Side-chain replacements in a minibinder directed at RuvC

The target was the bacterial crossover junction endodeoxyribonuclease RuvC, an enzyme that resolves Holliday junctions. The site consisted mainly of helices, together with a short stretch of strand and adjoining loops.

Target sequence: MAICRILGIDPGSRITGYGIIDVRGTAIDYVDSGCIRLATQLMPQRLMTIHQGIFELVQQYHPQQFAIEAIFVHKNPNSALKLGQARGVAICAAVLSGLSINEYAAKSIKQAVVGKGGADKIQVQHMVKILLNRQGAIQSDAADALAVAITHAHHLQTLACQRPRQTDYWVNGNAS

Starting minibinder, 70 residues: GESAEELRERALAYFEGEPGPEFVARQIFRRLGEEELRELLSRVSPEMSREEKMNIVYRRAVEILERALQ

The binder initially met the target through its second and fourth helices. Helix 2 reached target residues T26 to I28, V113, G115, I130, L131, N133 and a helical patch running from I150 to Q157. Helix 4 lay against target V114 and the region from H126 to Q135. All structures and binding changes were computed predictions, and none was measured in the laboratory. Each design was made from, and compared with, the best one so far, here called the working design.

The first design carried L69Y in helix 4, where the leucine had rested against target I130, N133 and Q135. Relative to the working design, predicted binding deteriorated, and the leucine was kept. The variant could not be placed reliably on the target, so its contacts were unknown. The rigid aromatic ring may have fitted this spot less well than a smaller aliphatic group.

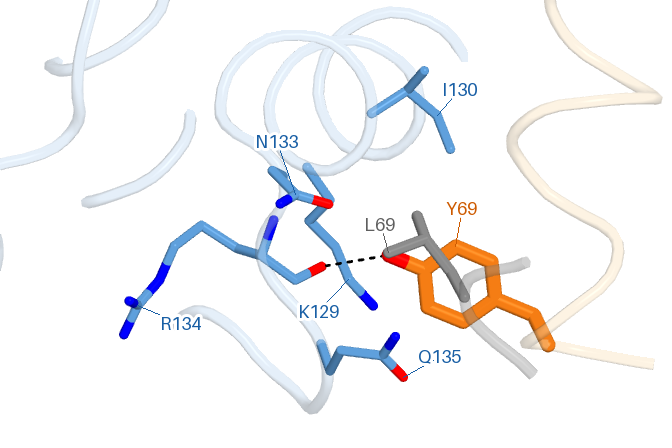
Binder replacement L69Y, with the old side chain in gray, the new one in orange and target residues K129, I130, N133, R134 and Q135 in blue. In every panel, a dashed line is a polar contact in that particular model; the text counts only contacts that most of the models share.

L69S exchanged the same leucine, next to target I130, for a small polar residue. Set against the working design, the variant was predicted to be a weaker binder and was dropped. Its position on the target was also uncertain. Taken with the tyrosine result, this suggested a preference for a medium-sized nonpolar side chain that could cover the target isoleucine.

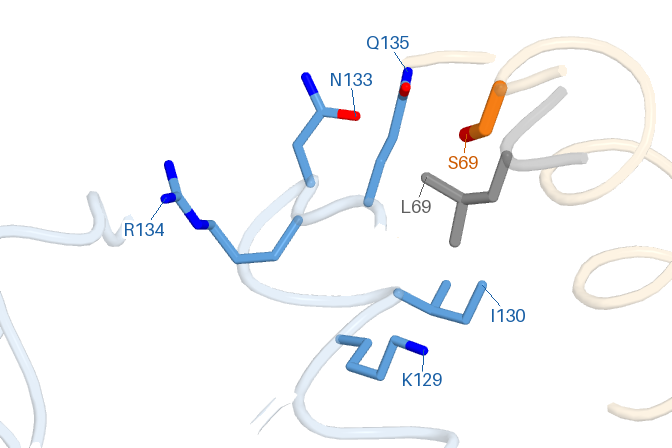
Binder replacement L69S beside target K129, I130, N133, R134 and Q135.

F23Q replaced a helix 2 phenylalanine whose ring had lain against target I150, A153, H154 and Q157. As far as modelled binding went, the replacement was detrimental and was not adopted. No dependable bound arrangement emerged. A flexible polar amide was probably a poor substitute for a ring over the nonpolar side chains of target I150 and A153.

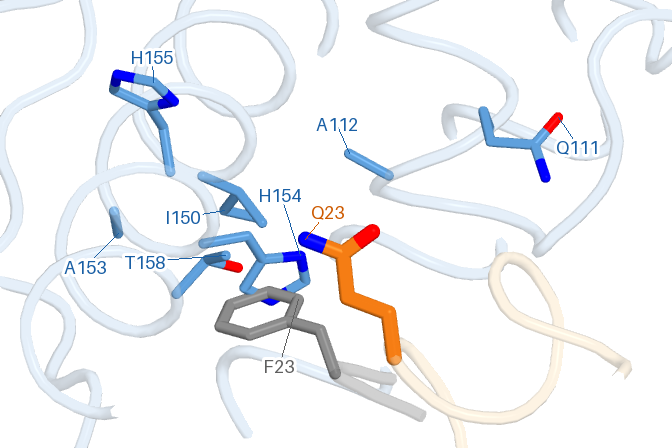
Binder replacement F23Q with nearby target residues including A112, I150, A153 and H154.

R38K altered helix 3, at an arginine that had made no consistent contact with the target. The replacement was computed to be roughly binding-neutral, and the working design stayed as it was. The lysine did not engage the target either. Exchanging one positive side chain for another away from the interface presumably changed little.

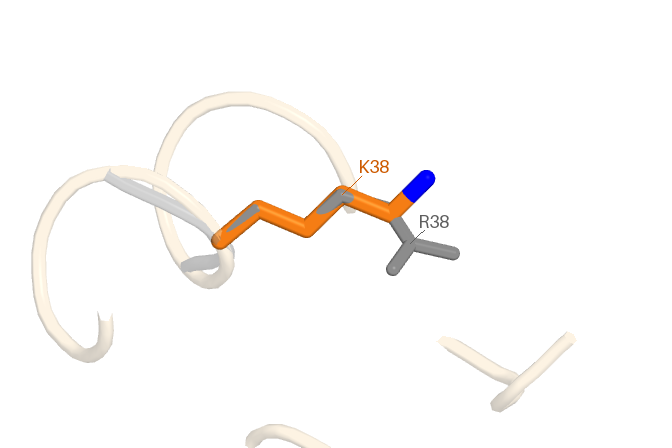
Binder replacement R38K, with no target residue near enough to be drawn.

F23T put threonine in place of the ring that had covered the target patch around I150 and H154. Predicted binding deteriorated sharply relative to the working design, which kept its phenylalanine. The complex was too uncertain for contacts to be assigned. Threonine is short and branches close to the backbone, so it may have both failed to reach the patch and made helix 2 less stable.

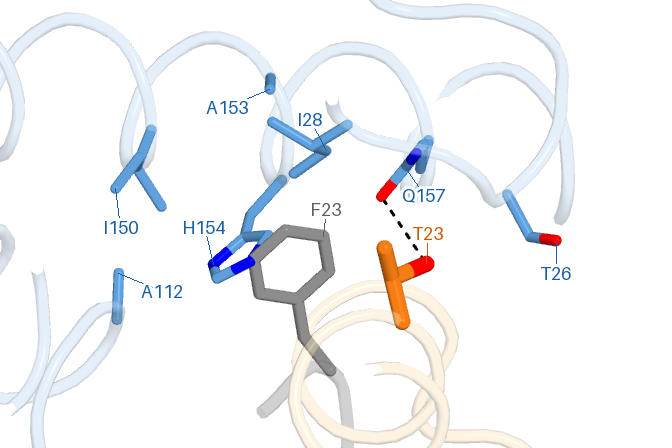
Binder replacement F23T with target residues including I28, I150, A153, H154 and Q157.

P19N changed a proline early in helix 2 that had only grazed target H154. The variant was modelled as an approximately equivalent binder to the working design and was not carried forward. The asparagine formed a hydrogen bond with target H154. At the edge of an interface, such a bond may do little more than repay the loss of bonds to water.

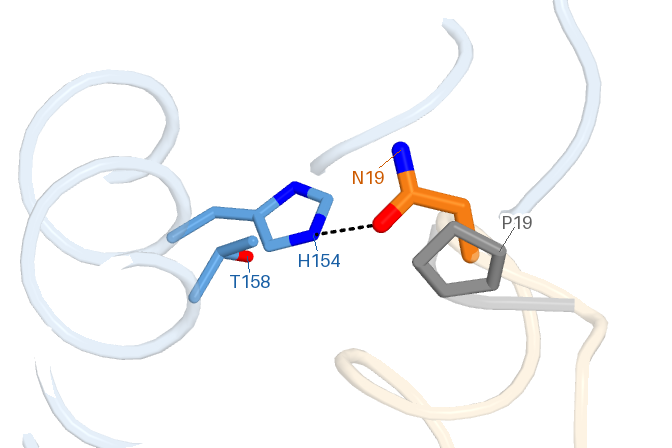
Binder replacement P19N beside target H154 and T158.

F23V substituted a small nonpolar residue for the phenylalanine facing target I150, A153, H154 and Q157. For predicted binding this was detrimental, and the design was set aside. The valine variant had no reliable placement. Together with glutamine and threonine, it suggested that the position needed the reach or broad face of a ring, and that hydrophobicity alone was insufficient.

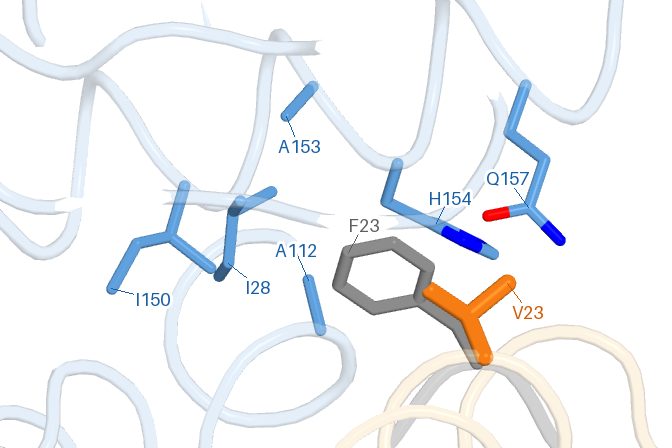
Binder replacement F23V, laid onto the earlier design's pose, with target I28, A112, I150, A153, H154 and Q157.

F23W enlarged the aromatic side chain that had contacted the same target patch. The replacement was a large predicted gain for binding and gave the new working design. The tryptophan retained the phenylalanine's partners, extended to target I28 and hydrogen-bonded to target Q157. Elsewhere, binder V24 and Y58 gained contact with target G115 and K116, respectively, while binder Q27 lost contact with target I28. The indole probably filled the space between the target's helix and strand more completely, and its ring NH offered a donor that phenylalanine lacks.

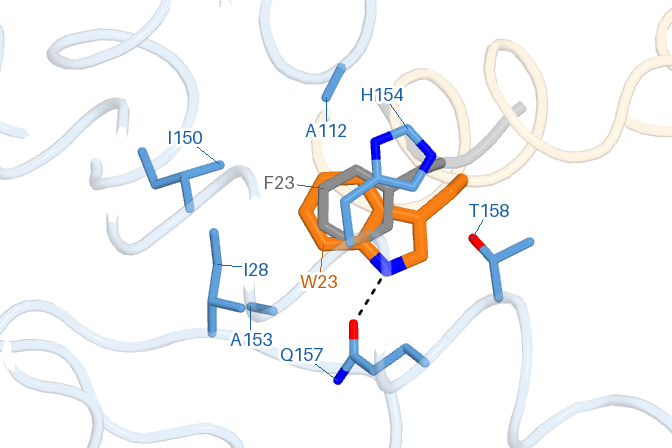
Binder replacement F23W with target residues including I28, I150, A153, H154 and Q157.

Q27E changed a helix 2 glutamine that had hydrogen-bonded to the backbone of target T26 and leaned on target L131. Compared with the working design, now containing W23, computed binding deteriorated greatly, so the glutamine stayed. No trustworthy complex was obtained. Glutamate has nearly the same shape but cannot donate a hydrogen bond to a backbone carbonyl, and its charge may have been costly to bury beside a leucine.

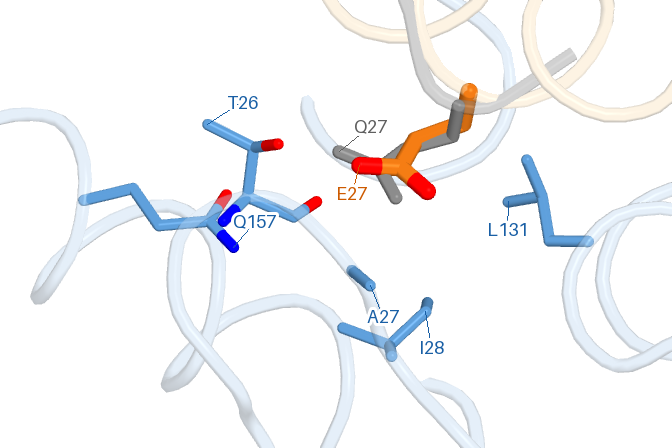
Binder replacement Q27E with target T26, A27, I28, L131 and Q157.

R31T shortened a helix 2 arginine that, in the working design, had lain against target N133. The variant was expected to be a weaker binder than that design and was discarded. The threonine made no persistent contact with the target, probably because it was too short to reach the loop carrying N133.

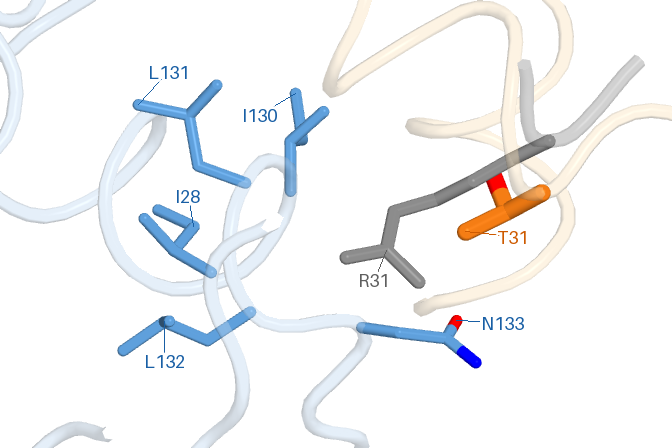
Binder replacement R31T with target I28, I130, L131, L132 and N133.

R31H placed histidine at the same position, where the arginine had touched target N133. In terms of predicted binding the replacement was beneficial, and it joined W23 in the working design. The histidine kept the N133 contact and hydrogen-bonded to the backbone of target L131. Binder Q27 regained its contact with target I28 and bonded to that residue's backbone, while the binder's own I28 met target M127. The compact polar ring may have allowed helix 2 to settle more closely along the site.

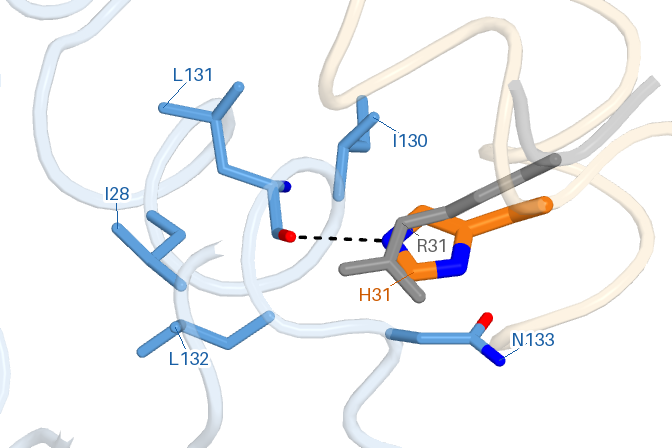
Binder replacement R31H with target I28, I130, L131, L132 and N133.

H31L exchanged that histidine, with its contacts to the target L131 backbone and N133, for a nonpolar residue of similar size. This was a large loss for modelled binding, and the histidine was retained. The leucine only brushed target I130. Also lost were a salt bridge from binder E18 to target K116, a hydrogen bond from the binder G20 backbone to target H154, and the packing of binder Q27 against target I28. The variants at position 31 together implied a need for both sufficient reach and a polar group.

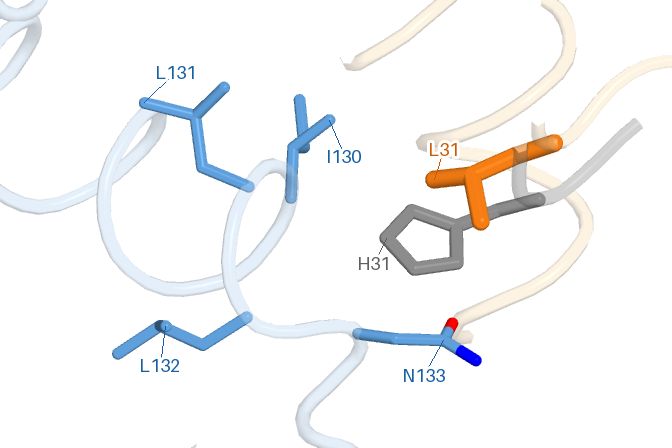
Binder replacement H31L beside target I130, L131, L132 and N133.

R26I replaced a helix 2 arginine that had made only glancing contact with target T26. Relative to the working design, predicted binding deteriorated severely, and the replacement was rejected. The variant's placement was uncertain, and the arginine's slight contact did not explain so large an effect. Loss of charge or a less stable helix may have contributed.

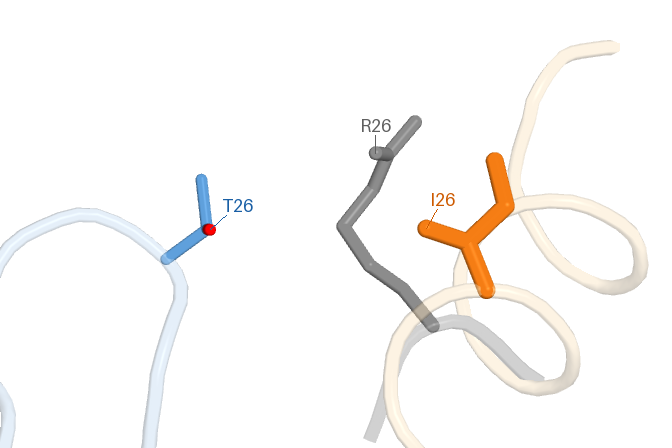
Binder replacement R26I, laid onto the earlier design's pose, beside target T26.

V24R introduced a long, charged side chain into helix 2, where valine had sat against target G115. Set against the working design, the variant was predicted to be a stronger binder and took its place. The arginine hydrogen-bonded to the backbone of target Q111 and A112 and lay along target V114 and L131. Its guanidinium group probably suited the carbonyls exposed at the end of that target helix. The gain came despite the loss of contacts from binder E18 and P21 to target K116 and from binder G20 to target H154, suggesting that these were dispensable.

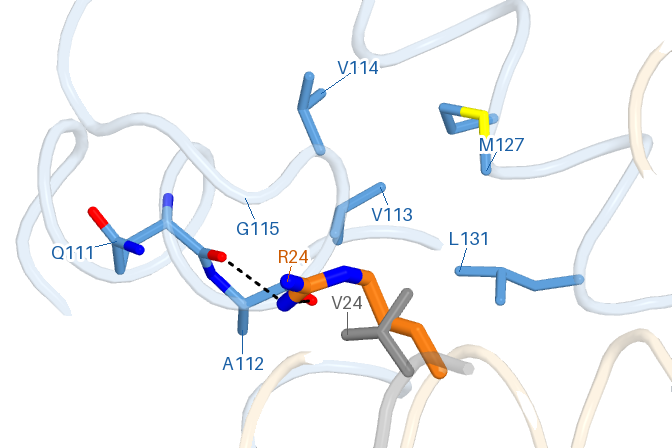
Binder replacement V24R with target Q111 to G115, M127 and L131.

R24Q substituted a shorter, neutral residue for the arginine that had reached target Q111, A112, V114 and L131. As far as computed binding went, it was strongly detrimental, and the arginine was kept. The glutamine still bonded to the backbone of target A112 but made none of the arginine's other contacts. Polarity alone therefore seemed inadequate, although the effects of length and charge could not be separated.

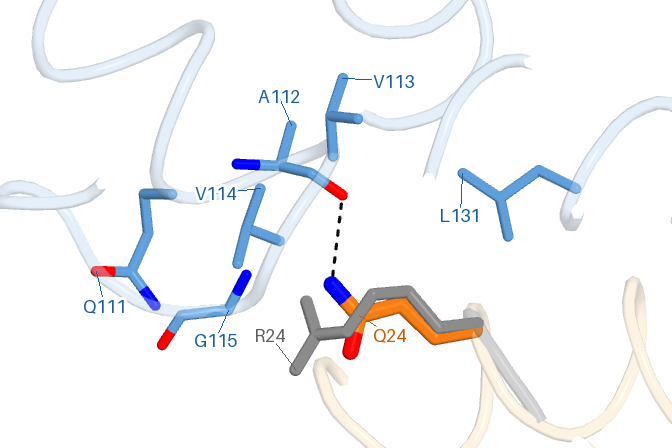
Binder replacement R24Q with target Q111 to G115 and L131.

The best design overall combined F23W, V24R and R31H. It was predicted to bind far better than the starting minibinder, and its interface was modelled with confidence.

Final sequence: GESAEELRERALAYFEGEPGPEWRARQIFRHLGEEELRELLSRVSPEMSREEKMNIVYRRAVEILERALQ

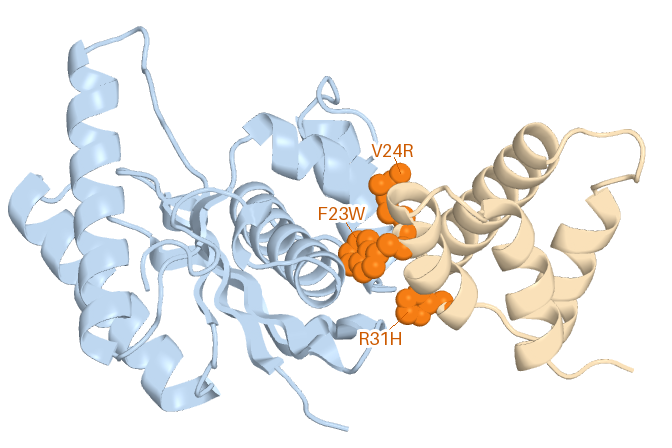
The whole final complex, with the target in pale blue, the binder in pale orange and the side chains that differ from the start as orange spheres.

Overall, the predictions favored an interface carried by binder helix 2, with a large aromatic anchor and polar side chains that reached the target's backbone. Position 23 did best with tryptophan, spanning target I28, I150, A153, H154 and Q157. Position 24 favored a long, positive arginine directed at the backbone of target Q111 and A112. Position 27 favored a neutral amide against the backbone of target T26 and I28, and position 31 a histidine beside target L131 and N133. On helix 4, leucine was preferred at position 69, against target I130 and the following loop. In the final model, binder I28 and L65 also touched target I130, binder R30 formed a salt bridge with target D29, and binder E66 bonded to target H126, but these positions were not varied.

The predictions argued against smaller, nonaromatic residues at binder position 23, glutamine at 24, a negative charge at 27, short or purely nonpolar residues at 31, and tyrosine or serine at 69. They also favored keeping arginine over isoleucine at position 26, even though its contact with the target had appeared minor.